Scientist: What does a binder have to solve on the DUF4440 domain-containing protein from Gemmatimonas? The site mixes an alanine-rich helical surface, an exposed strand edge and several charged side chains, so one small protein must satisfy greasy, polar and ionic neighbours at once. The binder is an 83-residue minibinder.

Target: MPFRLTRPSCLIALALCFGGLAPRVRAQATPASPSDSAAAAATVERFHQALSAHDSVTAVSLLAYDALILESGVIESRADYVGHHLAADMKAGQGAKRTKTVLRVTVIGEVAYVVTKTATPATNADGSNGSDMAELMLLSKSGTGWTIRAVHWSSRRRRA
Starting binder: MSLKERLVKAAIEMFKEVFPEKKDKKMEAKVVHVNKKSNTYVVKVEVEGDPNAYFLYVKDNGDVEVIIPLEEEVAEFYEKALQ

The two are predicted to dock like this:
């Protein structure tokens, strides 16, 4: 406790640095820039809208060249995703009654993550075949925008 | 009633379904963006005593596809980015 300076706490406390490691680059709980948070959220939604619209050019343009897509224990490169997975994602989103809720937008320096839950209603009359999907998107700041570097999808089927 | 007015009502209905703890609070809602290529309307919902604004993506048939809660300052930048 006596280790903390109480002044000046006004604007930006540049981290004291001893010239070695830079532990001040580690994640902090302080709020990120509102414009960065908004841009990260917009990037994720632009990707979702591109899938729904069957706009593969836009969807792919939002993925980093070295992006990884993780689902059900499978890890795909960007190329694998584009070649074998993207079309199915666009088909699944076409006309579907799905509700996505963004649960978290967090920016830590030039990295962001966005958490989304998707509820898909049951398609069978007995209430079966509905599902919930959890989505994590990890983004990095690139020039004036954000780029998706990792996606993790997991899902569970809702009981009837 | 206009299409936009119907879609605002659909957005409020879905909002109350997703957030039932807020269903009795006063709300204001308006369309802030229209994507005609996808026939999607973005409805901004503001709730009395709530630090968030909520962006709901509503198709022209009334289905709500997306709900994005963002605290007020972030929401202002988000709304500008939609333009």
């Amino acid at each position: 406790m006596p280790f903390r300076l109480t002044r000046p706490s006004c604007l930006i406390a540049l981290a004291l640095c001893f010239g070695g490691l830079a532990p001040r680059v580690r994640a902090q709980a302080t709020p990120a820039s509102p414009s960065d948070s908004a841009a990260a959220a917009a990037t994720v939604e632009r990707f979702h809208q591109a899938l729904s619209a069957h706009d593969s050019v836009t969807a792919v343009s939002l993925l980093a060249y070295d992006a990884l897509i993780l689902e059900s224990g499978v890890i795909e490169s960007r190329a694998d995703y584009v070649g074998h997975h993207l079309a199915a994602d666009m088909k699944a989103g076409q006309g579907a009654k799905r509700t996505k809720t963004v649960l978290r937008v967090t920016v830590i320096g030039e990295v962001a993550y966005v958490v989304t839950k998707t509820a898909t209603p049951a398609t069978n009359a007995d209430g079966s075949n509905g599902s919930d999907m959890a989505e994590l998107m990890l983004l990095s700041k690139s020039g004036t925008g954000w780029t998706i570097r990792a996606v993790h999808w997991s899902s569970r089927r809702r009981r009837a | 009633m206009s299409l936009k007015e119907r879609l605002v009502k659909a957005a409020i209905e879905m909002f109350k379904e997703v957030f039932p703890e807020k269903k009795d609070k006063k709300m204001e809602a308006k369309v802030v963006h229209v994507n005609k290529k996808s026939n999607t309307y973005v409805v901004k919902v503001e709730v009395e005593g709530d630090p968030n604004a909520y962006f709901l993506y509503v198709k022209d048939n009334g289905d709500v596809e997306v709900i994005i809660p963002l605290e007020e300052e972030v929401a202002e930048f988000y709304e500008k980015a939609l333009q």

Colleague: Its strand 4 runs along target Lys100 to Val105, pairing backbone to backbone, while helix 2 lies over target Pro34 to Ala42. Binder Tyr57, Val66 and Ile68 reach target Glu45. The structures, like every change in binding, are computed predictions, not measurements.

Scientist: The first design makes four swaps: Tyr57 to Val on strand 3, Asp63 to Leu in the loop before strand 4, Glu65 to Asp on strand 4, and Val74 to Ala on helix 2. How does it fare?

Colleague: Predicted binding is reduced, so the baseline stays. Val57 makes only slight contact with target Glu45 and Gln49, where Tyr57 packed firmly, and Ala74 keeps target Pro34 but loses Ser37 and Ala38. Asp65 gains a salt bridge with target Lys100, yet also sits near the like charge of Glu45. The smaller side chains at 57 and 74 probably leave too little contact, though the swaps aren't separated.

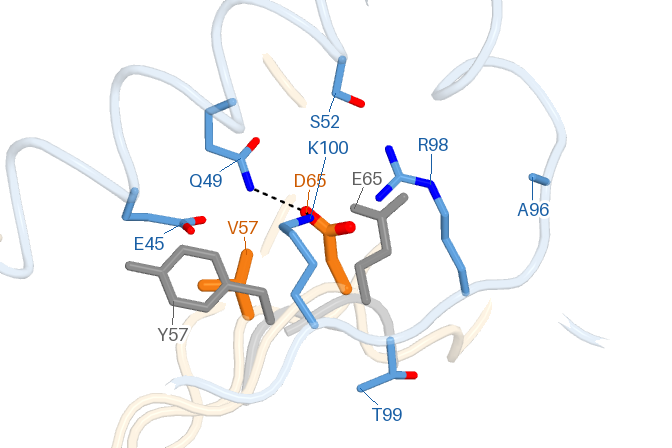
Close-up of Glu65 to Asp and Tyr57 to Val, with the old side chains gray, the new ones orange and target residues including Glu45, Gln49 and Lys100 blue. The close-ups each come from a single predicted structure, whose polar contacts are dashed; the description keeps to bonds found in a majority of the models.

Scientist: Now Tyr57 to Phe, Asp63 to Glu, Phe77 to Gln and Tyr78 to Phe, together. Phe77 packs on target Pro34 and Ser35; Tyr78 covers the alanines at 38, 41 and 42.

Colleague: Predicted binding is much weaker, and none of these is kept. Most contacts survive; only Tyr57's with target Gln49 disappears. One plausible factor is Gln77, which puts a polar, non-aromatic chain against Pro34, but the group doesn't isolate it.

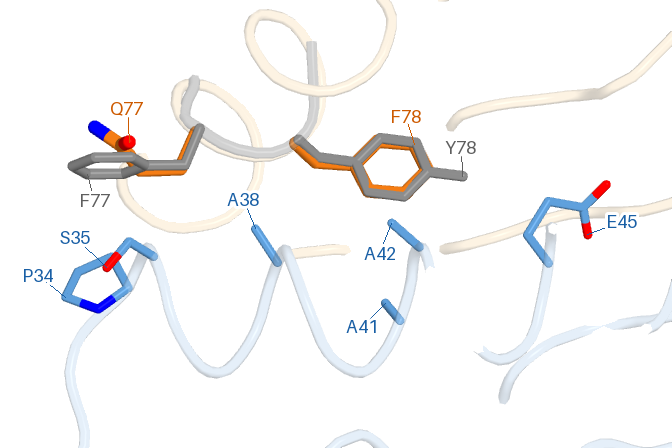
Close-up of Tyr78 to Phe and Phe77 to Gln beside target Pro34, Ser35, Ala38, Ala41 and Ala42.

Scientist: Asp63 alone, then: it lies against target Lys97, an opposite charge. What does Asp63 to Ser do?

Colleague: Predicted binding is essentially unchanged, and the baseline keeps Asp63. Ser63 has no lasting contact with the target, so the acid's attraction to Lys97 seems to contribute little.

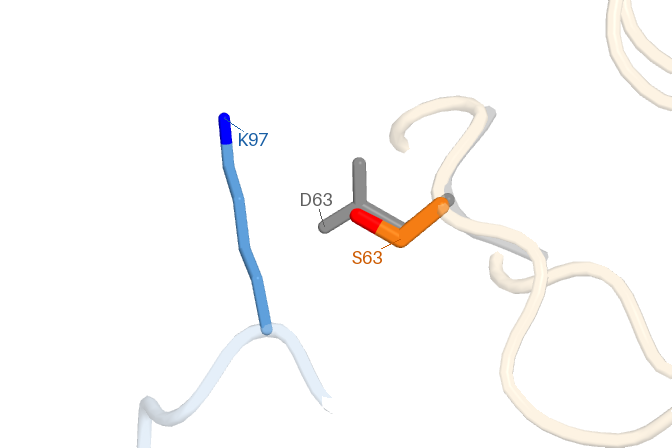
Close-up of Asp63 to Ser near target Lys97.

Scientist: The next design pairs Met14 to Ser, on helix 1 near target Thr99, with Phe77 to Leu on helix 2.

Colleague: It is predicted to impair binding, so both swaps are dropped. Leu77 still packs on target Pro34 and Ser35, and binder Lys37 and Ser38 even gain polar contacts with target Asp55 and Gln49. Losing the aromatic ring at 77 may matter, but Ser14 also gives up Met14's slight contact.

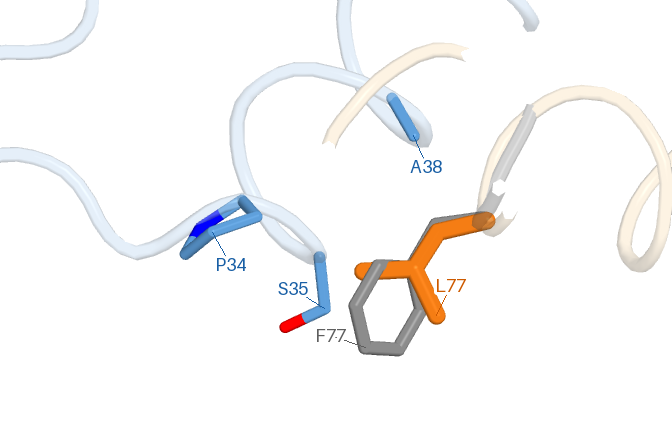
Close-up of Phe77 to Leu beside target Pro34, Ser35 and Ala38.

Scientist: What about four swaps around strand 4: Val64 to Ile, Glu65 to Asn, Ile68 to Ala and Leu70 to Val? Ile68 packs on target Glu45 and Val102.

Colleague: Predicted binding is much reduced, and the baseline stands. The model no longer places the binder reliably, so new contacts can't be read. Ala68 offers less nonpolar surface to Val102, which may contribute, but no single swap can be blamed.

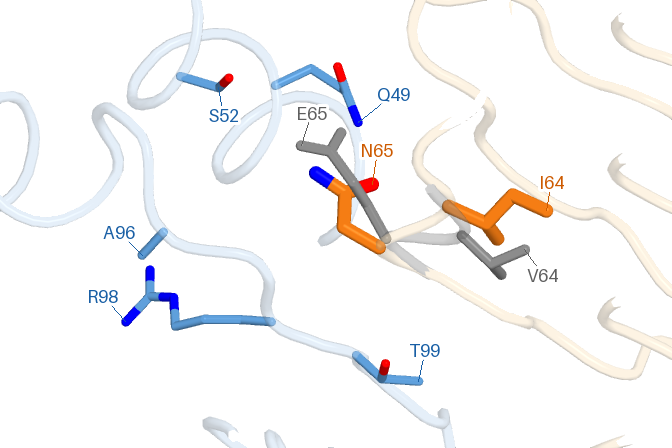
Close-up of Glu65 to Asn and Val64 to Ile near target Gln49, Ser52, Arg98 and Thr99.

Scientist: And Ile67 to Met with Pro69 to Val? Ile67 packs on target Thr99 and pairs through its backbone with Lys100 and Val102; Pro69 packs on Val102.

Colleague: This pair is predicted to impair binding severely; neither swap is carried forward. Met67 keeps the backbone pairing but packs on Thr101 instead, and Val69 gains a backbone hydrogen bond with Val102. The binder shifts, and Val66 loses Lys100. Those contacts don't explain so large a drop.

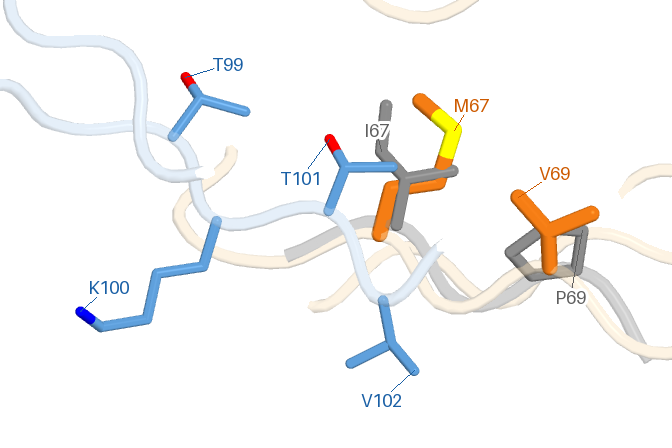
Close-up of Ile67 to Met and Pro69 to Val beside target Thr99, Lys100, Thr101 and Val102.

Scientist: Take position 69 by itself: Pro69 to Glu.

Colleague: Predicted binding is far weaker, and Pro69 stays. No dependable placement emerges, so the contact with target Val102 can't be compared and the cause remains open.

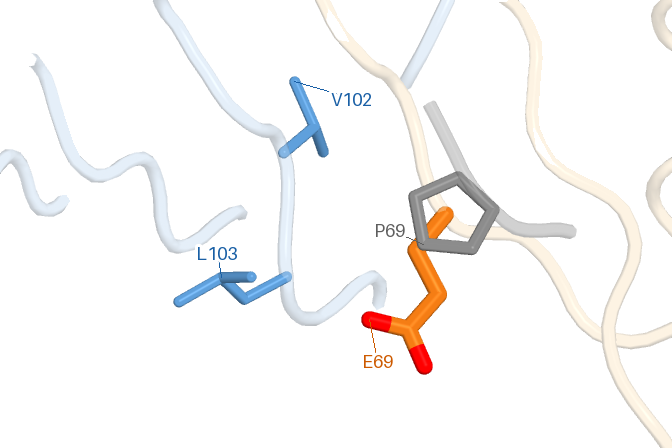
Close-up of Pro69 to Glu near target Val102 and Leu103.

Scientist: Another four-swap design: Asp63 to Glu, Ile68 to Pro, Pro69 to Val, and Glu73 to Leu, the last on helix 2 against target Pro34.

Colleague: Predicted binding falls sharply, leaving the baseline unchanged. Again the binder's position is uncertain. Proline has no backbone NH and may suit position 68 in the strand poorly, but the other three swaps are also in play.

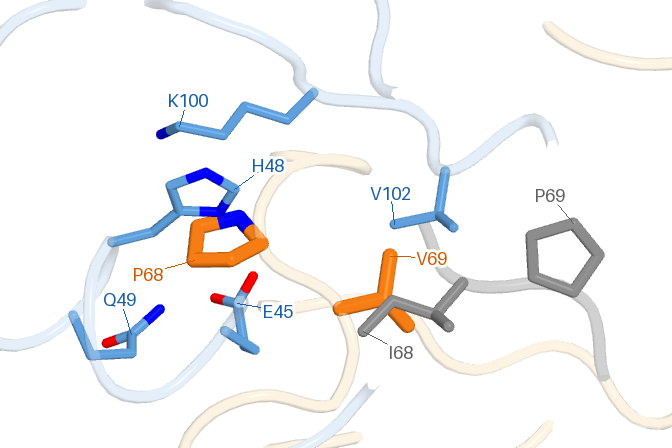
Close-up of Ile68 to Pro and Pro69 to Val, with the variant laid onto the earlier design's pose, near target Glu45, His48, Gln49, Lys100 and Val102.

Scientist: Val66 sits on strand 4 against target Glu45 and Lys100. How does Val66 to Met compare?

Colleague: Predicted binding is improved, and Met66 joins the baseline. It keeps both neighbours, although Tyr57 loses its contact with Gln49. Methionine's longer, flexible nonpolar chain may cover these residues better.

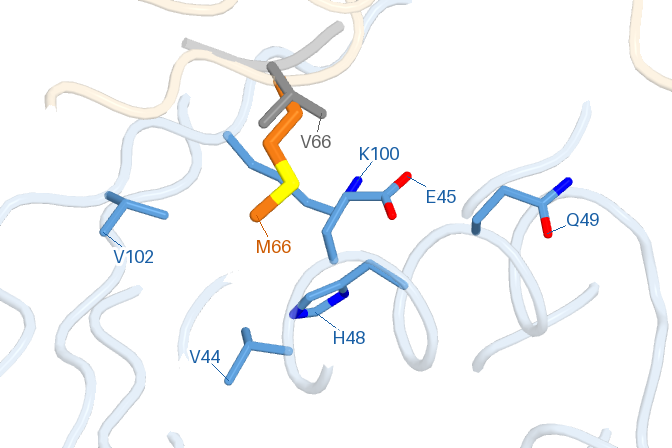
Close-up of Val66 to Met beside target Glu45, His48, Gln49, Lys100 and Val102.

Scientist: With Met66 in place, consider Leu70 to Ile at the far end of the strand, close to target Ala41 and Val105.

Colleague: It is predicted to impair binding strongly, so Leu70 remains. The modelled placement becomes unreliable. Both residues are nonpolar and equal in size, so the side chain's shape may be what counts.

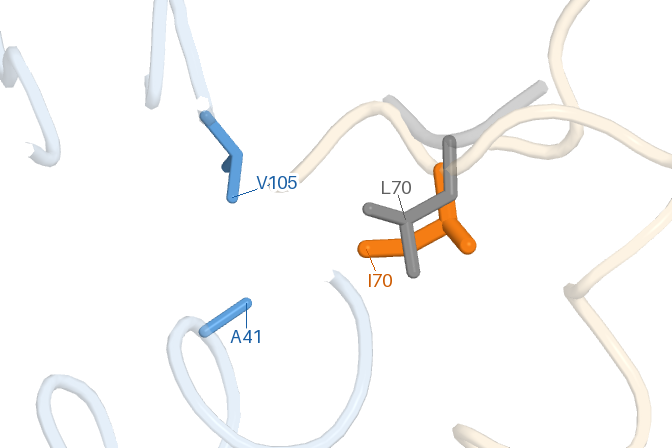
Close-up of Leu70 to Ile near target Ala41 and Val105.

Scientist: Next come Pro69 to Arg and Ala81 to Met. Ala81, on helix 2, has no lasting target contact.

Colleague: Predicted binding is stronger, and both swaps enter the baseline. Arg69 pairs through its backbone with target Val102, while its side chain hydrogen-bonds to the backbone of Leu103. Met81 packs on Ala38 and Ala39, and binder Phe19 now packs on Thr101 and Leu103. Arginine's hydrogen-bonding ability likely helps, but the two swaps aren't separated.

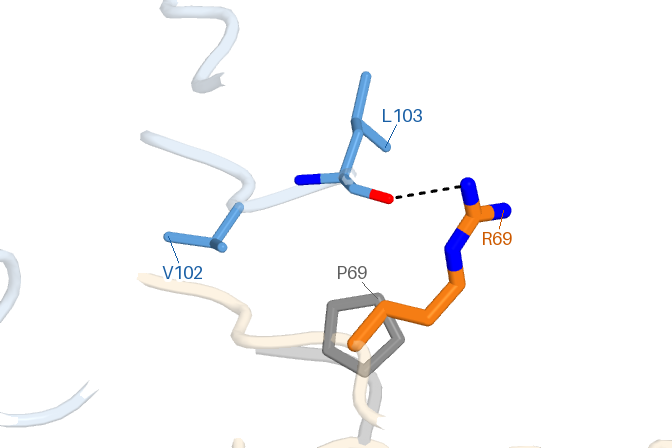
Close-up of Pro69 to Arg beside target Val102 and Leu103.

Scientist: Phe19 is now a contact residue. What follows from Phe19 to Gln with Ile68 to Thr?

Colleague: Predicted binding is much weaker, and neither is adopted. The binder can't be placed with confidence. Both swaps put polar groups where nonpolar chains met Val102 and Leu103, a likely but unproven cause.

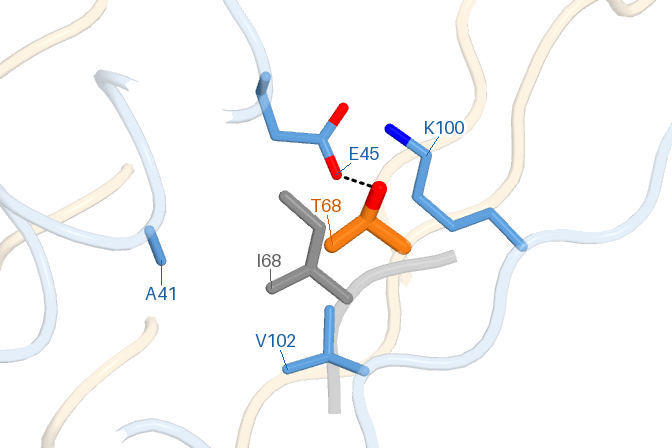
Close-up of Ile68 to Thr near target Ala41, Glu45, Lys100 and Val102.

Scientist: And Arg69 to Phe together with Glu73 to Leu?

Colleague: Predicted binding is greatly reduced, so Arg69 and Glu73 stay. Phe69 packs on target Val102 and Leu103 but loses both hydrogen bonds, and Phe19 loses its contacts. Leu73 still touches Pro34. Phenylalanine's side chain can't replace arginine's hydrogen bond, which probably hurts.

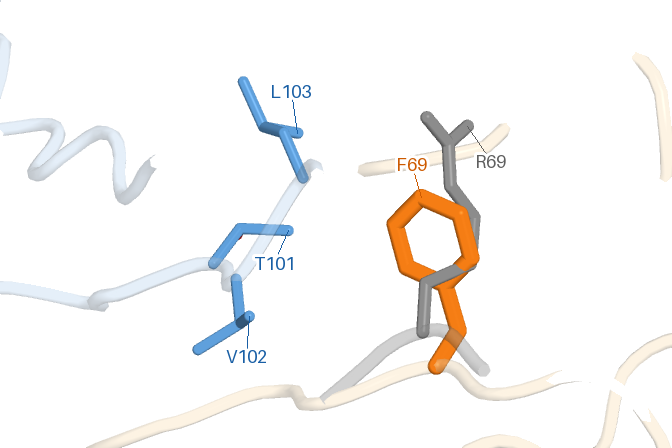
Close-up of Arg69 to Phe beside target Thr101, Val102 and Leu103.

Scientist: Four swaps again: Met14 to Lys, Asp63 to Phe, Ala75 to Gly and Phe77 to Tyr. In this baseline Asp63 forms a salt bridge with target Lys97.

Colleague: This design is predicted to improve binding, and all four are carried forward. Phe63 gives up the salt bridge but packs on both Lys97 and Arg98; an aromatic ring can sit favourably against positive charges. Tyr77 keeps Pro34 and Ser35, Lys14 only grazes Thr99, and Gly75 makes no lasting contact. Their separate shares are unknown.

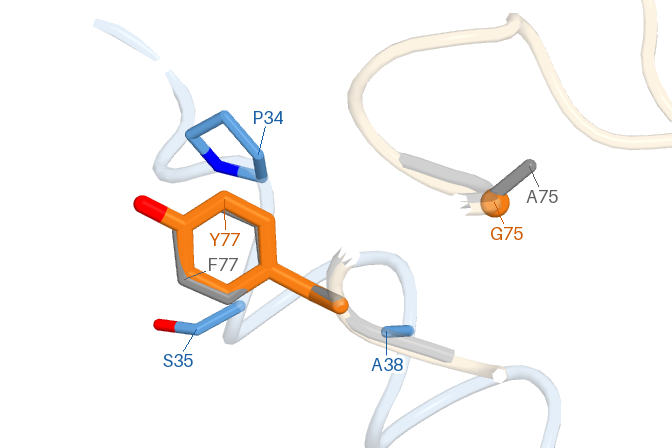
Close-up of Phe77 to Tyr and Ala75 to Gly beside target Pro34, Ser35 and Ala38.

Scientist: How about Leu70 to Gln with Glu73 to Gly, from that new baseline?

Colleague: Predicted binding is far weaker, and both are rejected. Gln70 loses target Val105, Gly73 scarcely meets Pro34, and Tyr78 loses Ala41. A polar chain at 70 and no side chain at 73 plausibly both weaken the packing.

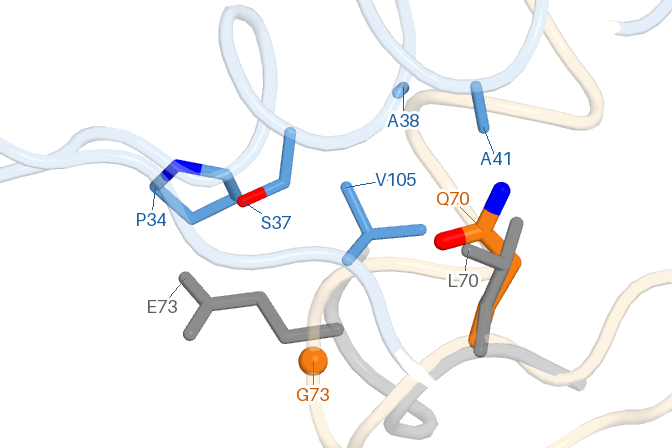
Close-up of Leu70 to Gln and Glu73 to Gly near target Pro34, Ser37, Ala38, Ala41 and Val105.

Scientist: Then two large aromatics: Arg69 to Tyr and Tyr78 to Trp.

Colleague: The pair is predicted to impair binding heavily; the baseline holds. Tyr69 keeps its side-chain bond to Leu103's backbone but loses the backbone pairing with Val102. Trp78 loses Ala38, Phe19 loses Thr101 and Leu103, and Tyr57 loses Glu45. Tryptophan may be too bulky here, though Tyr69 could be equally responsible.

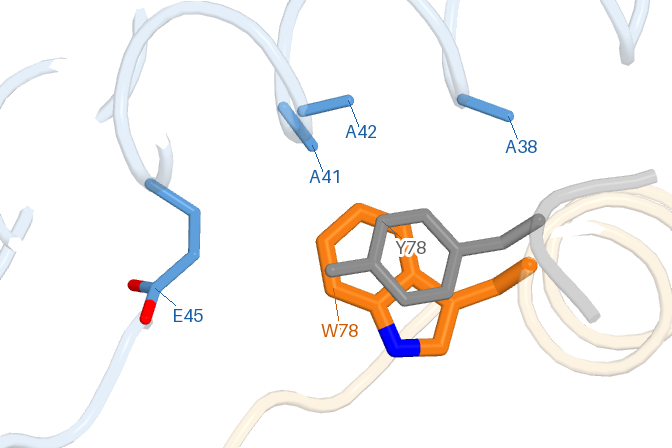
Close-up of Tyr78 to Trp beside target Ala38, Ala41, Ala42 and Glu45.

Scientist: Finally, Val64 to Ile, Met66 to Asp, Ile68 to Lys and Arg69 to Lys. Val64 hydrogen-bonds through its backbone to target Thr99.

Colleague: Predicted binding drops steeply, and none is kept. The binder adopts a different pose: Ile64 and Lys69 lose their target contacts, Asp66 merely brushes Arg98, and Lys68 keeps Glu45 but not Val102. Placing charges at 66 and 68, where nonpolar chains packed, is a likely problem.

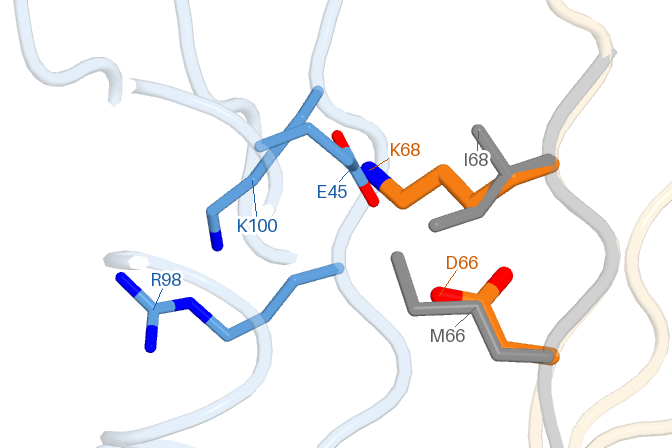
Close-up of Ile68 to Lys and Met66 to Asp, with the old binder laid onto the new pose, near target Glu45, Arg98 and Lys100.

Scientist: Which design stands at the end?

Colleague: The one carrying Lys14, Phe63, Met66, Arg69, Gly75, Tyr77 and Met81. Its predicted binding is much stronger than the starting design's.

Final binder: MSLKERLVKAAIEKFKEVFPEKKDKKMEAKVVHVNKKSNTYVVKVEVEGDPNAYFLYVKDNGFVEMIIRLEEEVGEYYEKMLQ

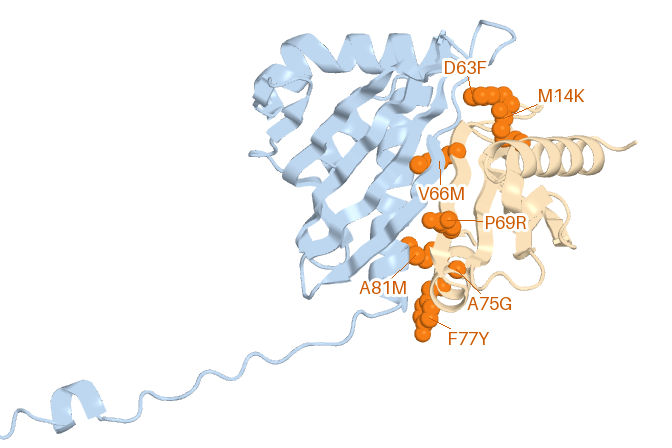
The whole final complex, with the target pale blue, the binder pale orange and the side chains that differ from the start shown as orange spheres.

Scientist: So what does this target want from a binder?

Colleague: The predictions favor a strand paired with target Lys100 to Val102 and a helix packed over Pro34 to Ala42. On the strand, a long nonpolar chain suits position 66, the clearest gain because Met66 was tested alone. Keep Ile68 and Leu70 nonpolar; even isoleucine at 70 fares badly. Position 69 favors arginine, though its gain came with Met81, and glutamate there is poor by itself.

On the helix, an aromatic at 77 looks best against Pro34, and Tyr78 is worth keeping over the alanines, but those swaps were always grouped. At 63, the acid seems dispensable, and an aromatic beside Lys97 and Arg98 is promising rather than proven. Avoid charges at 66 and 68, and be wary of polar replacements for Phe19 or Leu70.